Biochemist: The target is an anti-sigma factor antagonist from Micromonospora, possibly just one domain: MSIGPFTVAEGRGRLVVTGEIDIATSGELASVLADLLDGAPPAALELDFGGVRFLDSSGILVLLRAQGRAADRGCRLTVADVQPTVRRVLEITGVLELLGLGTSAEAADDAPPIR

The starting binder is an antibody Fv: VH: EVQLVESGGGLVQPGGSLRLSCAASGFQIRIFVSNWVRQAPGKGLEWVGEIFGFGILITTHYAESVKGRFTISRDDSKNSLYLQMNSLKTEDTAVYYCARGIGRLSSDGPNTYRLDPWGQGTTVTVSS VL: DIVMTQTPLSLSVTPGQPASISCKSSQSLLSSSGKTYLNWVLQKPGQSPQRLIYEVSNRASGVPDRFSGSGSGTDFTLKISRVEAEDVGVYYCMQSYGPPTFGQGTKLEIK

Structure prediction before any mutation:
């Protein structure tokens, strides 16, 4: 698993994550997120998961803990560019909306703009 | 306007059961650690337990004094926390608070690193 | 269990004077992540506990700057630079390095 780069523009942070997030690697992700969120976090932090091939329960728990911590610090934490297999895991566990991914998944109750 | 409101306290005999509720408003209970803390009459604070997670990822931890007798649960659709108390003893007499825990990000300890806010409390009296 | 020991257990202070409360833990509260999990909680008379200080020295939102926390490892201090009447109550230190435990409390009164 590789973490970085981290970039900030106009109060928006972006952190790139690549590889597999599991019991062996989730501690490293938690440590990086702790440093960002406990310091002077941006008003928005986006985790770019475009390179994340695998996510298990240990990784999901890290993301949930980070979301609560971010909310406490006034930081909106989101995940972006998730691969289909990772999106399905987040969907099955019901955390898509908490991570900012739920707008397309909520279409069942809110018809597209043509309503 | 973050708030926690406990209910369900009362008088119960030793060996009895009681279920406490805590309604959360102003935040989503499922993204924070939820805690129960109690205070016996004229005594200090004692942590009772915590619940964190979602679905099959839910974890709970309990103080040794209540382990096996108390069960913490959460209903995310009602944004509510519960404490099921069984086999009650006179030493369980206390004011019971729910408290929102701010989660740790490191994996080297329990989930809660501080408690904020606290509810107003509900009184449980265990007496013959 | 991590034992938290507060001194003094009772403190009577003239308004406008400083106050200092000591808290000692039975083991280090410094985690492998470099964070120290020591908090202070205030319970005013007839009220529920409320947030005061987290991670040794950070004031919670709404806490006046006359409150300050310091310390490291096993030794921690809460200071009030000028005590006001509204500061009366019981002050608890709390560790969250392991399953949370509280100090015995320090009752602050105005004389």

Where do they meet?

Structural biologist: On a mostly helical surface, where the target's hydrophobic Ile60, Leu61, Leu64, Val95 and Leu98 adjoin its charged Arg65, Arg69, Asp38 and Asp72. All structures and binding outcomes here are computed, not measured. Binder residues carry H: or L: for heavy or light chain, numbered sequentially along each; unprefixed residues are the target's.

Biochemist: Each round builds on the best design so far, the baseline. We begin with H:phenylalanine 52 to tyrosine, in CDR-H2, where the ring rests against Leu64 and Arg65. What is the expected affinity change?

Structural biologist: A large decrease. No reliable binding pose emerges. Perhaps the added hydroxyl lacks room or a hydrogen-bond partner there.

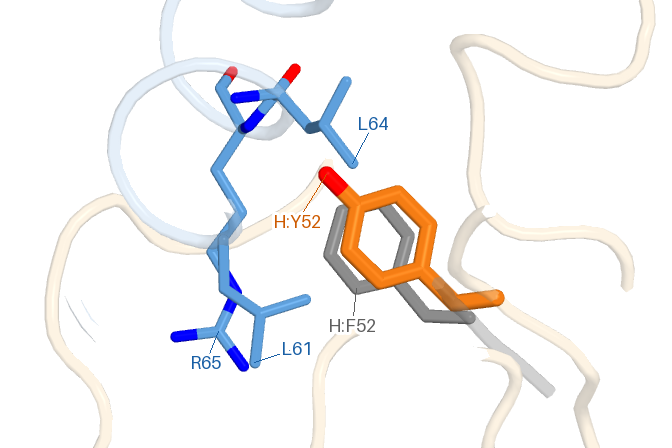
H:phenylalanine 52 to tyrosine, with the old side chain gray, the new one orange, and target Leu61, Leu64 and Arg65 blue. The close-ups each come from a single predicted structure, whose polar contacts are dashed; a bond that most other predictions lack is treated as absent in the text.

Biochemist: Next come H:glutamine 28 to leucine and H:tyrosine 113 to phenylalanine. The CDR-H1 glutamine grazes Leu98, and the CDR-H3 tyrosine lies against Arg69. How does this variant bind compared with the baseline?

Structural biologist: Much more weakly, by prediction, and its placement is uncertain. Both replacements remove polar groups, but their effects can't be separated.

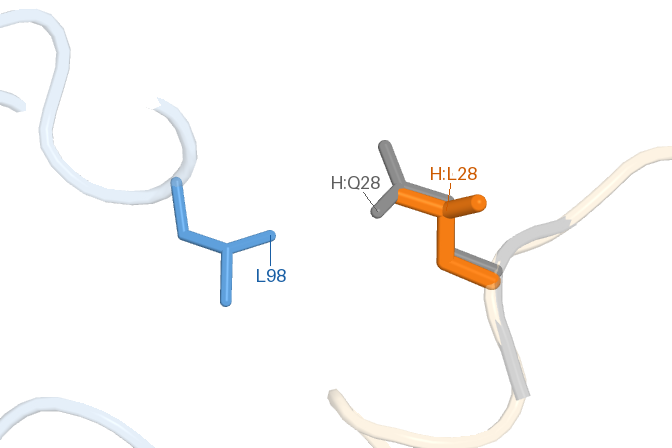
H:glutamine 28 to leucine near target Leu98, overlaid on the baseline pose.

Biochemist: Now pair H:glutamine 28 to leucine, again beside Leu98, with L:lysine 35 to arginine. That CDR-L1 lysine forms a salt bridge with Asp38. I need something at least as good as the baseline. Does this clear the bar?

Structural biologist: No, it is predicted to fall far short, without a convincing pose. Arginine keeps the charge but changes its shape. The leucine is suspect after two losses, though it never appears alone.

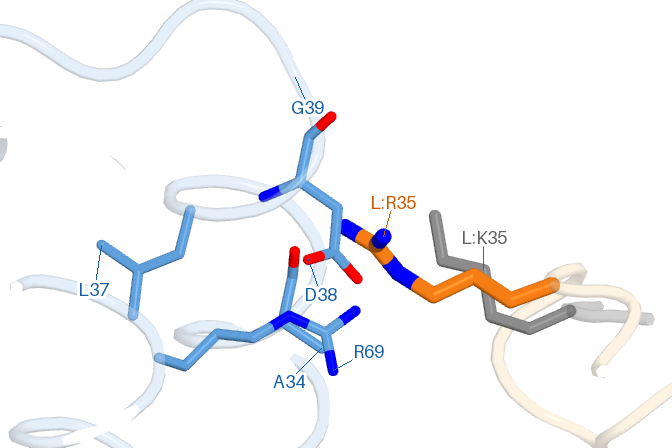
L:lysine 35 to arginine near target Ala34, Asp38 and Arg69, overlaid on the baseline pose.

Biochemist: Take H:arginine 30 to tryptophan with L:glutamate 55 to arginine. H:Arg30 leans on Leu98, while L:Glu55, in CDR-L2, pairs with Arg69. Is the binder stickier?

Structural biologist: No, far less sticky in the model, with no dependable pose. A positive charge facing Arg69 could turn attraction into repulsion, although the bulky tryptophan may also contribute.

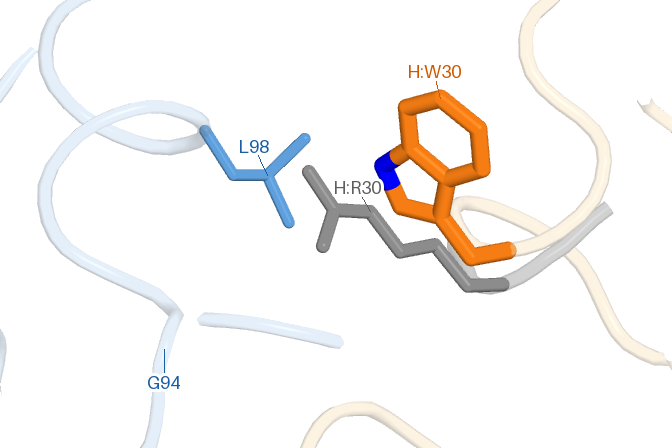
H:arginine 30 to tryptophan, with target Gly94 and Leu98.

Biochemist: Is binding worse or better with H:glycine 53 to phenylalanine? This CDR-H2 glycine only brushes Leu61.

Structural biologist: Predicted binding is much worse. The complex is too uncertain to read, but the loop may need glycine's small size or backbone freedom.

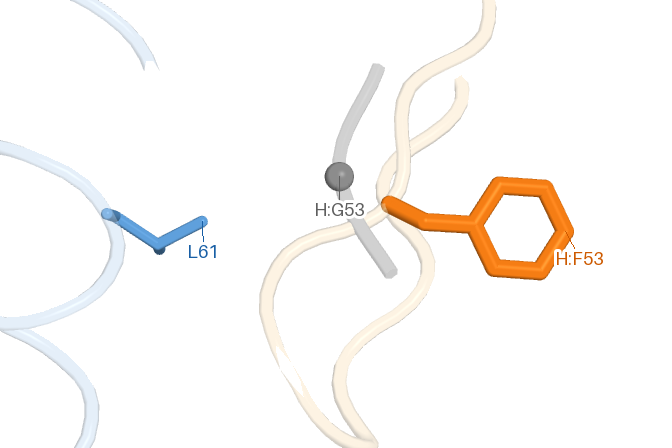
H:glycine 53 to phenylalanine near target Leu61, overlaid on the baseline pose.

Biochemist: What would you anticipate from H:glycine 103 to tryptophan, in CDR-H3? The glycine's backbone hydrogen-bonds to Arg69.

Structural biologist: A steep decline in computed binding. There is no trustworthy pose; probably the indole cannot fit so close to the helix. The starting design remains the baseline.

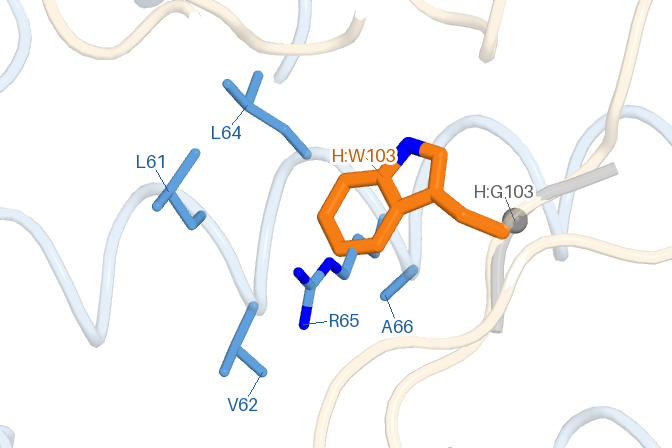
H:glycine 103 to tryptophan near target Leu61, Leu64 and Arg65, overlaid on the baseline pose.

Biochemist: In CDR-H2, H:Phe54 sits against Thr93, Gly94 and Val95. What affinity change is expected for H:phenylalanine 54 to histidine?

Structural biologist: A large increase, making this the baseline. Histidine hydrogen-bonds to the Gly94 backbone and packs against Val95 and Leu98. Elsewhere, H:Arg30 gains a salt bridge with Glu97, H:Arg100 gains one with Asp72, and H:Ile56 settles against Thr93. A smaller, polar ring seems to suit this target loop and may let the whole binder seat better.

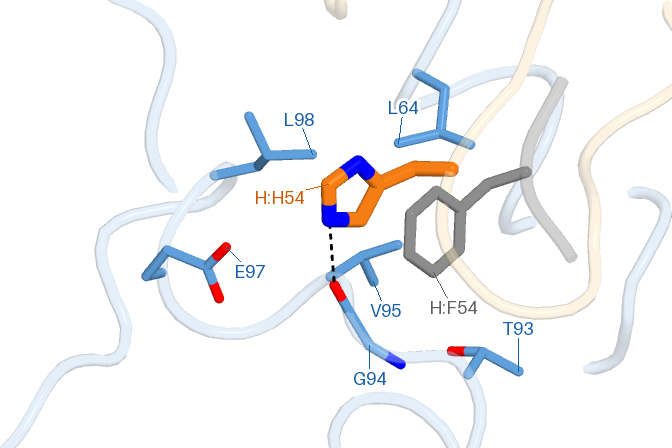
H:phenylalanine 54 to histidine, with target Thr93, Gly94, Val95 and Leu98.

Biochemist: Consider H:glycine 103 to proline, at that backbone bond to Arg69. How does it bind compared with the new baseline?

Structural biologist: More tightly, the prediction says, so it is carried forward. Proline keeps the bond and adds packing against Arg65 and Gly68, though H:Ile102 loses its packing against Arg69. Unlike tryptophan, this compact ring apparently fits, and it may stiffen the loop.

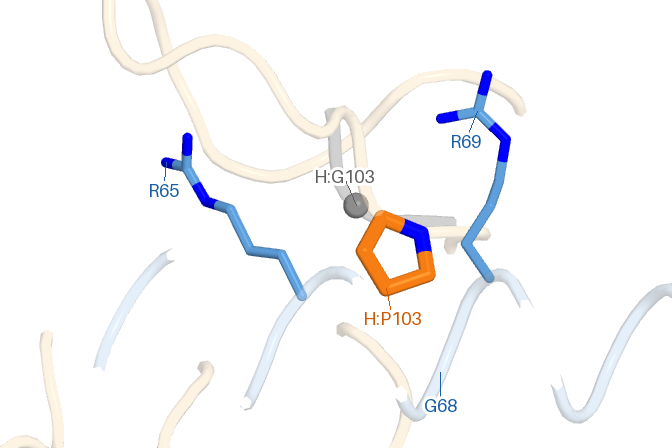
H:glycine 103 to proline, with target Arg65, Gly68 and Arg69.

Biochemist: This round combines H:arginine 104 to glutamate and H:proline 110 to tyrosine, in CDR-H3. Both old residues skim Arg65, and the arginine also skims Arg69. Is the variant at least as good as the baseline?

Structural biologist: Yes, it roughly matches it in predicted binding, so the baseline stays. Glutamate makes a salt bridge with Arg69 and a backbone hydrogen bond to Arg65, while tyrosine finds no lasting contact. The contacts don't explain why nothing is gained.

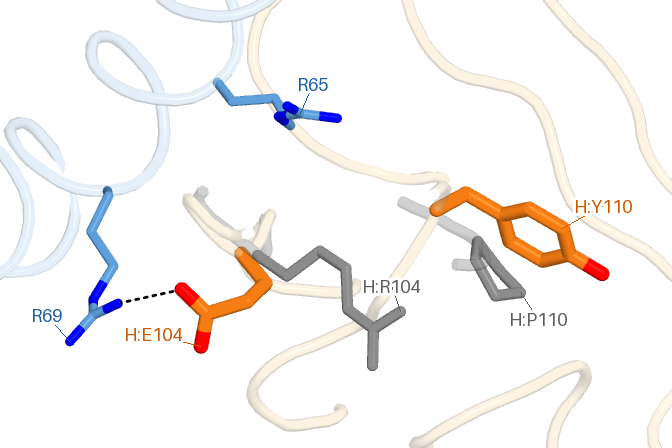
H:arginine 104 to glutamate and H:proline 110 to tyrosine, with target Arg65 and Arg69.

Biochemist: H:Arg114, in CDR-H3, forms a salt bridge with Asp72. Does H:arginine 114 to glycine make the binder stickier?

Structural biologist: No, less sticky as modelled, so arginine stays. Glycine makes no consistent contact. Losing the bridge, and perhaps loosening the loop, seems to outweigh new packing between H:His54 and Gly94.

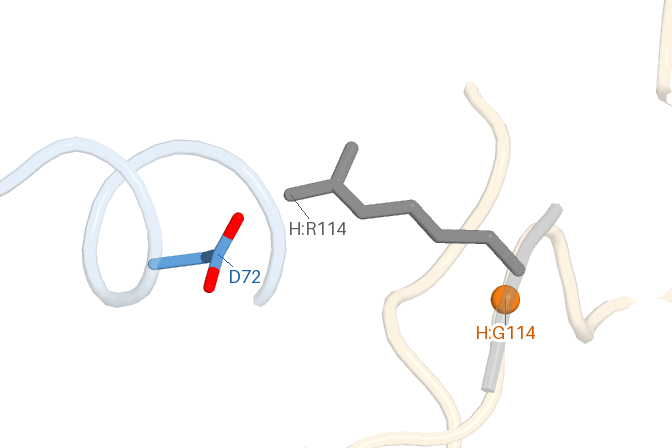
H:arginine 114 to glycine, with target Asp72.

Biochemist: Is binding worse or better with H:leucine 57 to aspartate plus H:arginine 104 to asparagine? The CDR-H2 leucine rests on Ile60; the arginine hardly reaches Arg65 and Arg69.

Structural biologist: Far worse, by prediction. Aspartate only grazes Ser57, and asparagine makes a backbone hydrogen bond to Arg65. The binder shifts, losing the packing of H:Ile56 on Thr93 and the bridge from H:Arg100 to Asp72. I suspect the charge placed against a hydrophobic patch, though neither replacement is isolated.

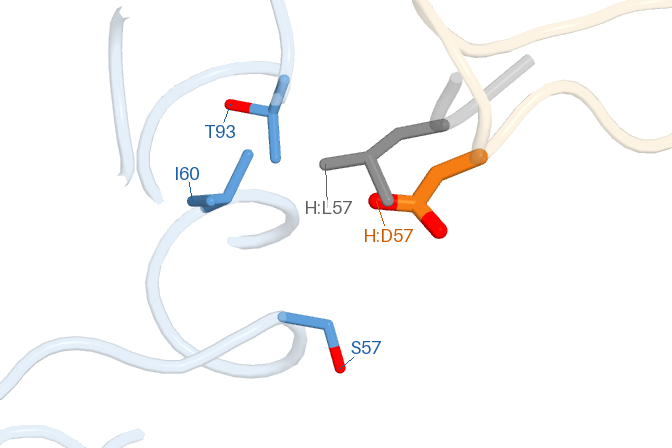
H:leucine 57 to aspartate, with target Ser57, Ile60 and Thr93.

Biochemist: What would you anticipate from H:arginine 104 to glutamate alone, starting from those same faint contacts with Arg65 and Arg69?

Structural biologist: Essentially no change in computed binding, and it isn't kept. Glutamate makes a backbone hydrogen bond to Arg65, this time without the salt bridge. Either charge appears acceptable here.

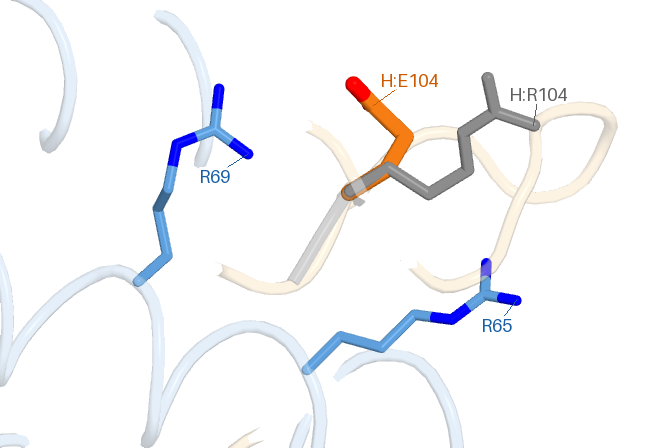
H:arginine 104 to glutamate, with target Arg65 and Arg69.

Biochemist: Next are H:isoleucine 31 to valine and H:asparagine 111 to threonine. The CDR-H1 isoleucine nestles against Gln67 and Leu98; the CDR-H3 asparagine hydrogen-bonds to Arg65. What is the expected affinity change?

Structural biologist: A large decrease, with no credible pose. Both new side chains have less reach, so either could forfeit a needed contact.

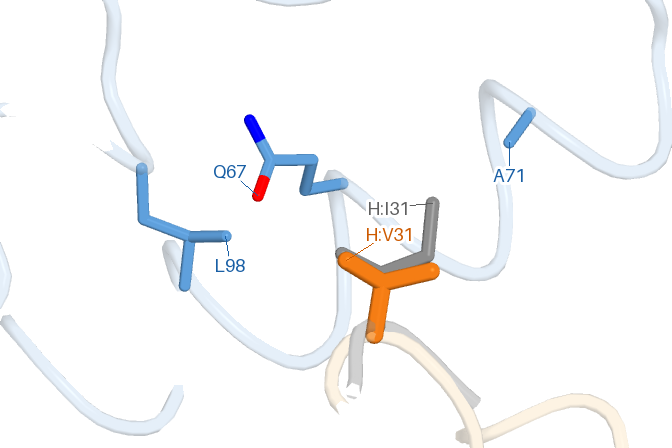
H:isoleucine 31 to valine near target Gln67, Ala71 and Leu98, overlaid on the baseline pose.

Biochemist: Now take H:serine 106 to aspartate with H:tyrosine 113 to aspartate, both in CDR-H3. The serine has a backbone hydrogen bond to Arg65, and the tyrosine lies against Arg69. How does binding compare with the baseline?

Structural biologist: It is predicted to be tighter, and both replacements are kept. H:Asp106 retains the backbone bond. H:Asp113 forms a salt bridge with Arg69, as does L:Glu55, although H:Arg114 now brings a positive charge near that arginine. Added negative charge plausibly suits this basic patch, but neither aspartate can take sole credit.

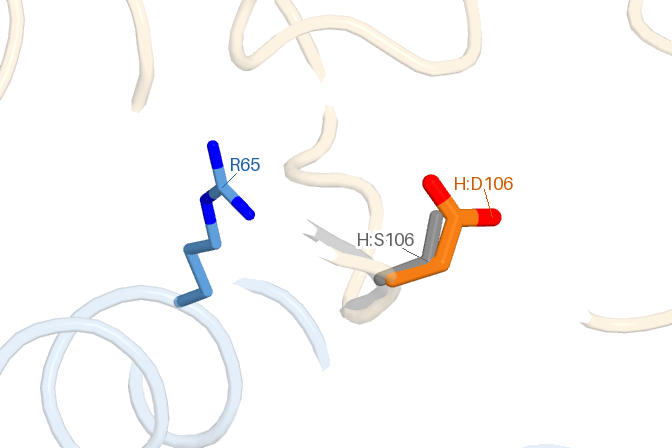
H:serine 106 to aspartate, with target Arg65.

Biochemist: H:Ile56, in CDR-H2, packs against Thr93, and their backbones share a hydrogen bond. Does H:isoleucine 56 to threonine meet the bar this baseline sets?

Structural biologist: Yes, it about matches it in modelled binding, without displacing it. Threonine preserves both contacts. H:His54 loses its hydrogen bond to Gly94, which suggests that bond alone doesn't explain the histidine's benefit.

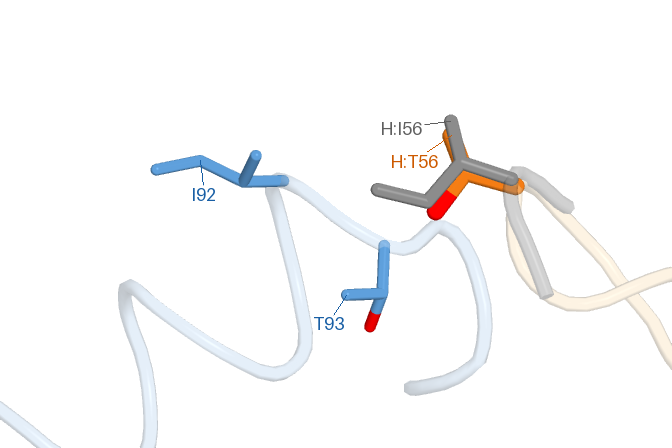
H:isoleucine 56 to threonine, with target Ile92 and Thr93.

Biochemist: Which design is best overall?

Structural biologist: The one carrying H:His54, H:Pro103, H:Asp106 and H:Asp113, which has a confidently modelled interface and far better predicted binding than the start: VH: EVQLVESGGGLVQPGGSLRLSCAASGFQIRIFVSNWVRQAPGKGLEWVGEIFGHGILITTHYAESVKGRFTISRDDSKNSLYLQMNSLKTEDTAVYYCARGIPRLDSDGPNTDRLDPWGQGTTVTVSS VL: DIVMTQTPLSLSVTPGQPASISCKSSQSLLSSSGKTYLNWVLQKPGQSPQRLIYEVSNRASGVPDRFSGSGSGTDFTLKISRVEAEDVGVYYCMQSYGPPTFGQGTKLEIK

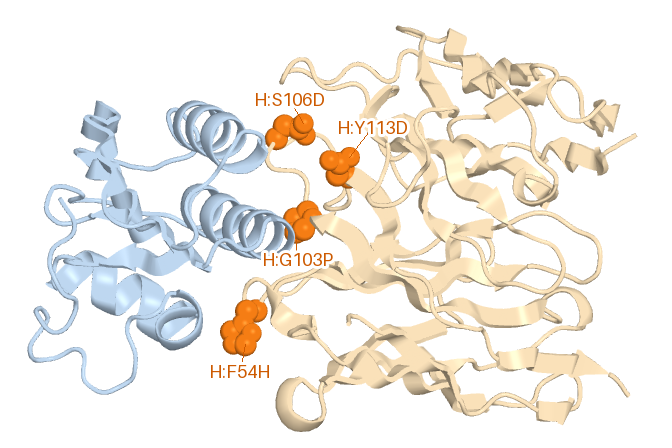
The final complex, with the target pale blue, the binder pale orange, and side chains that differ from the start as orange spheres.

Biochemist: So what does this target want from a binder?

Structural biologist: The predictions favor hydrophobic side chains, H:Phe52 and H:Leu57, against Ile60, Leu61 and Leu64, and a small polar ring, H:His54, beside Gly94. In CDR-H3, they favor compact H:Pro103 against the helix, with H:Leu105 packing near Ala34 and Ala66.

They also favor complementary charges: acidic H:Asp113 and L:Glu55 at Arg69, basic H:Arg100 and H:Arg114 at Asp72, H:Arg30 at Glu97, and L:Lys35 at Asp38. H:Arg104 and H:Ile56 allow some variation.

They argue against large aromatics at H:53 or H:103, a hydroxyl on H:Phe52, and removing the H:Arg114 side chain. Less certainly, because the replacements come in pairs, they discourage a charge at H:57, a charge reversal at L:55, and shortening H:Ile31 and H:Asn111.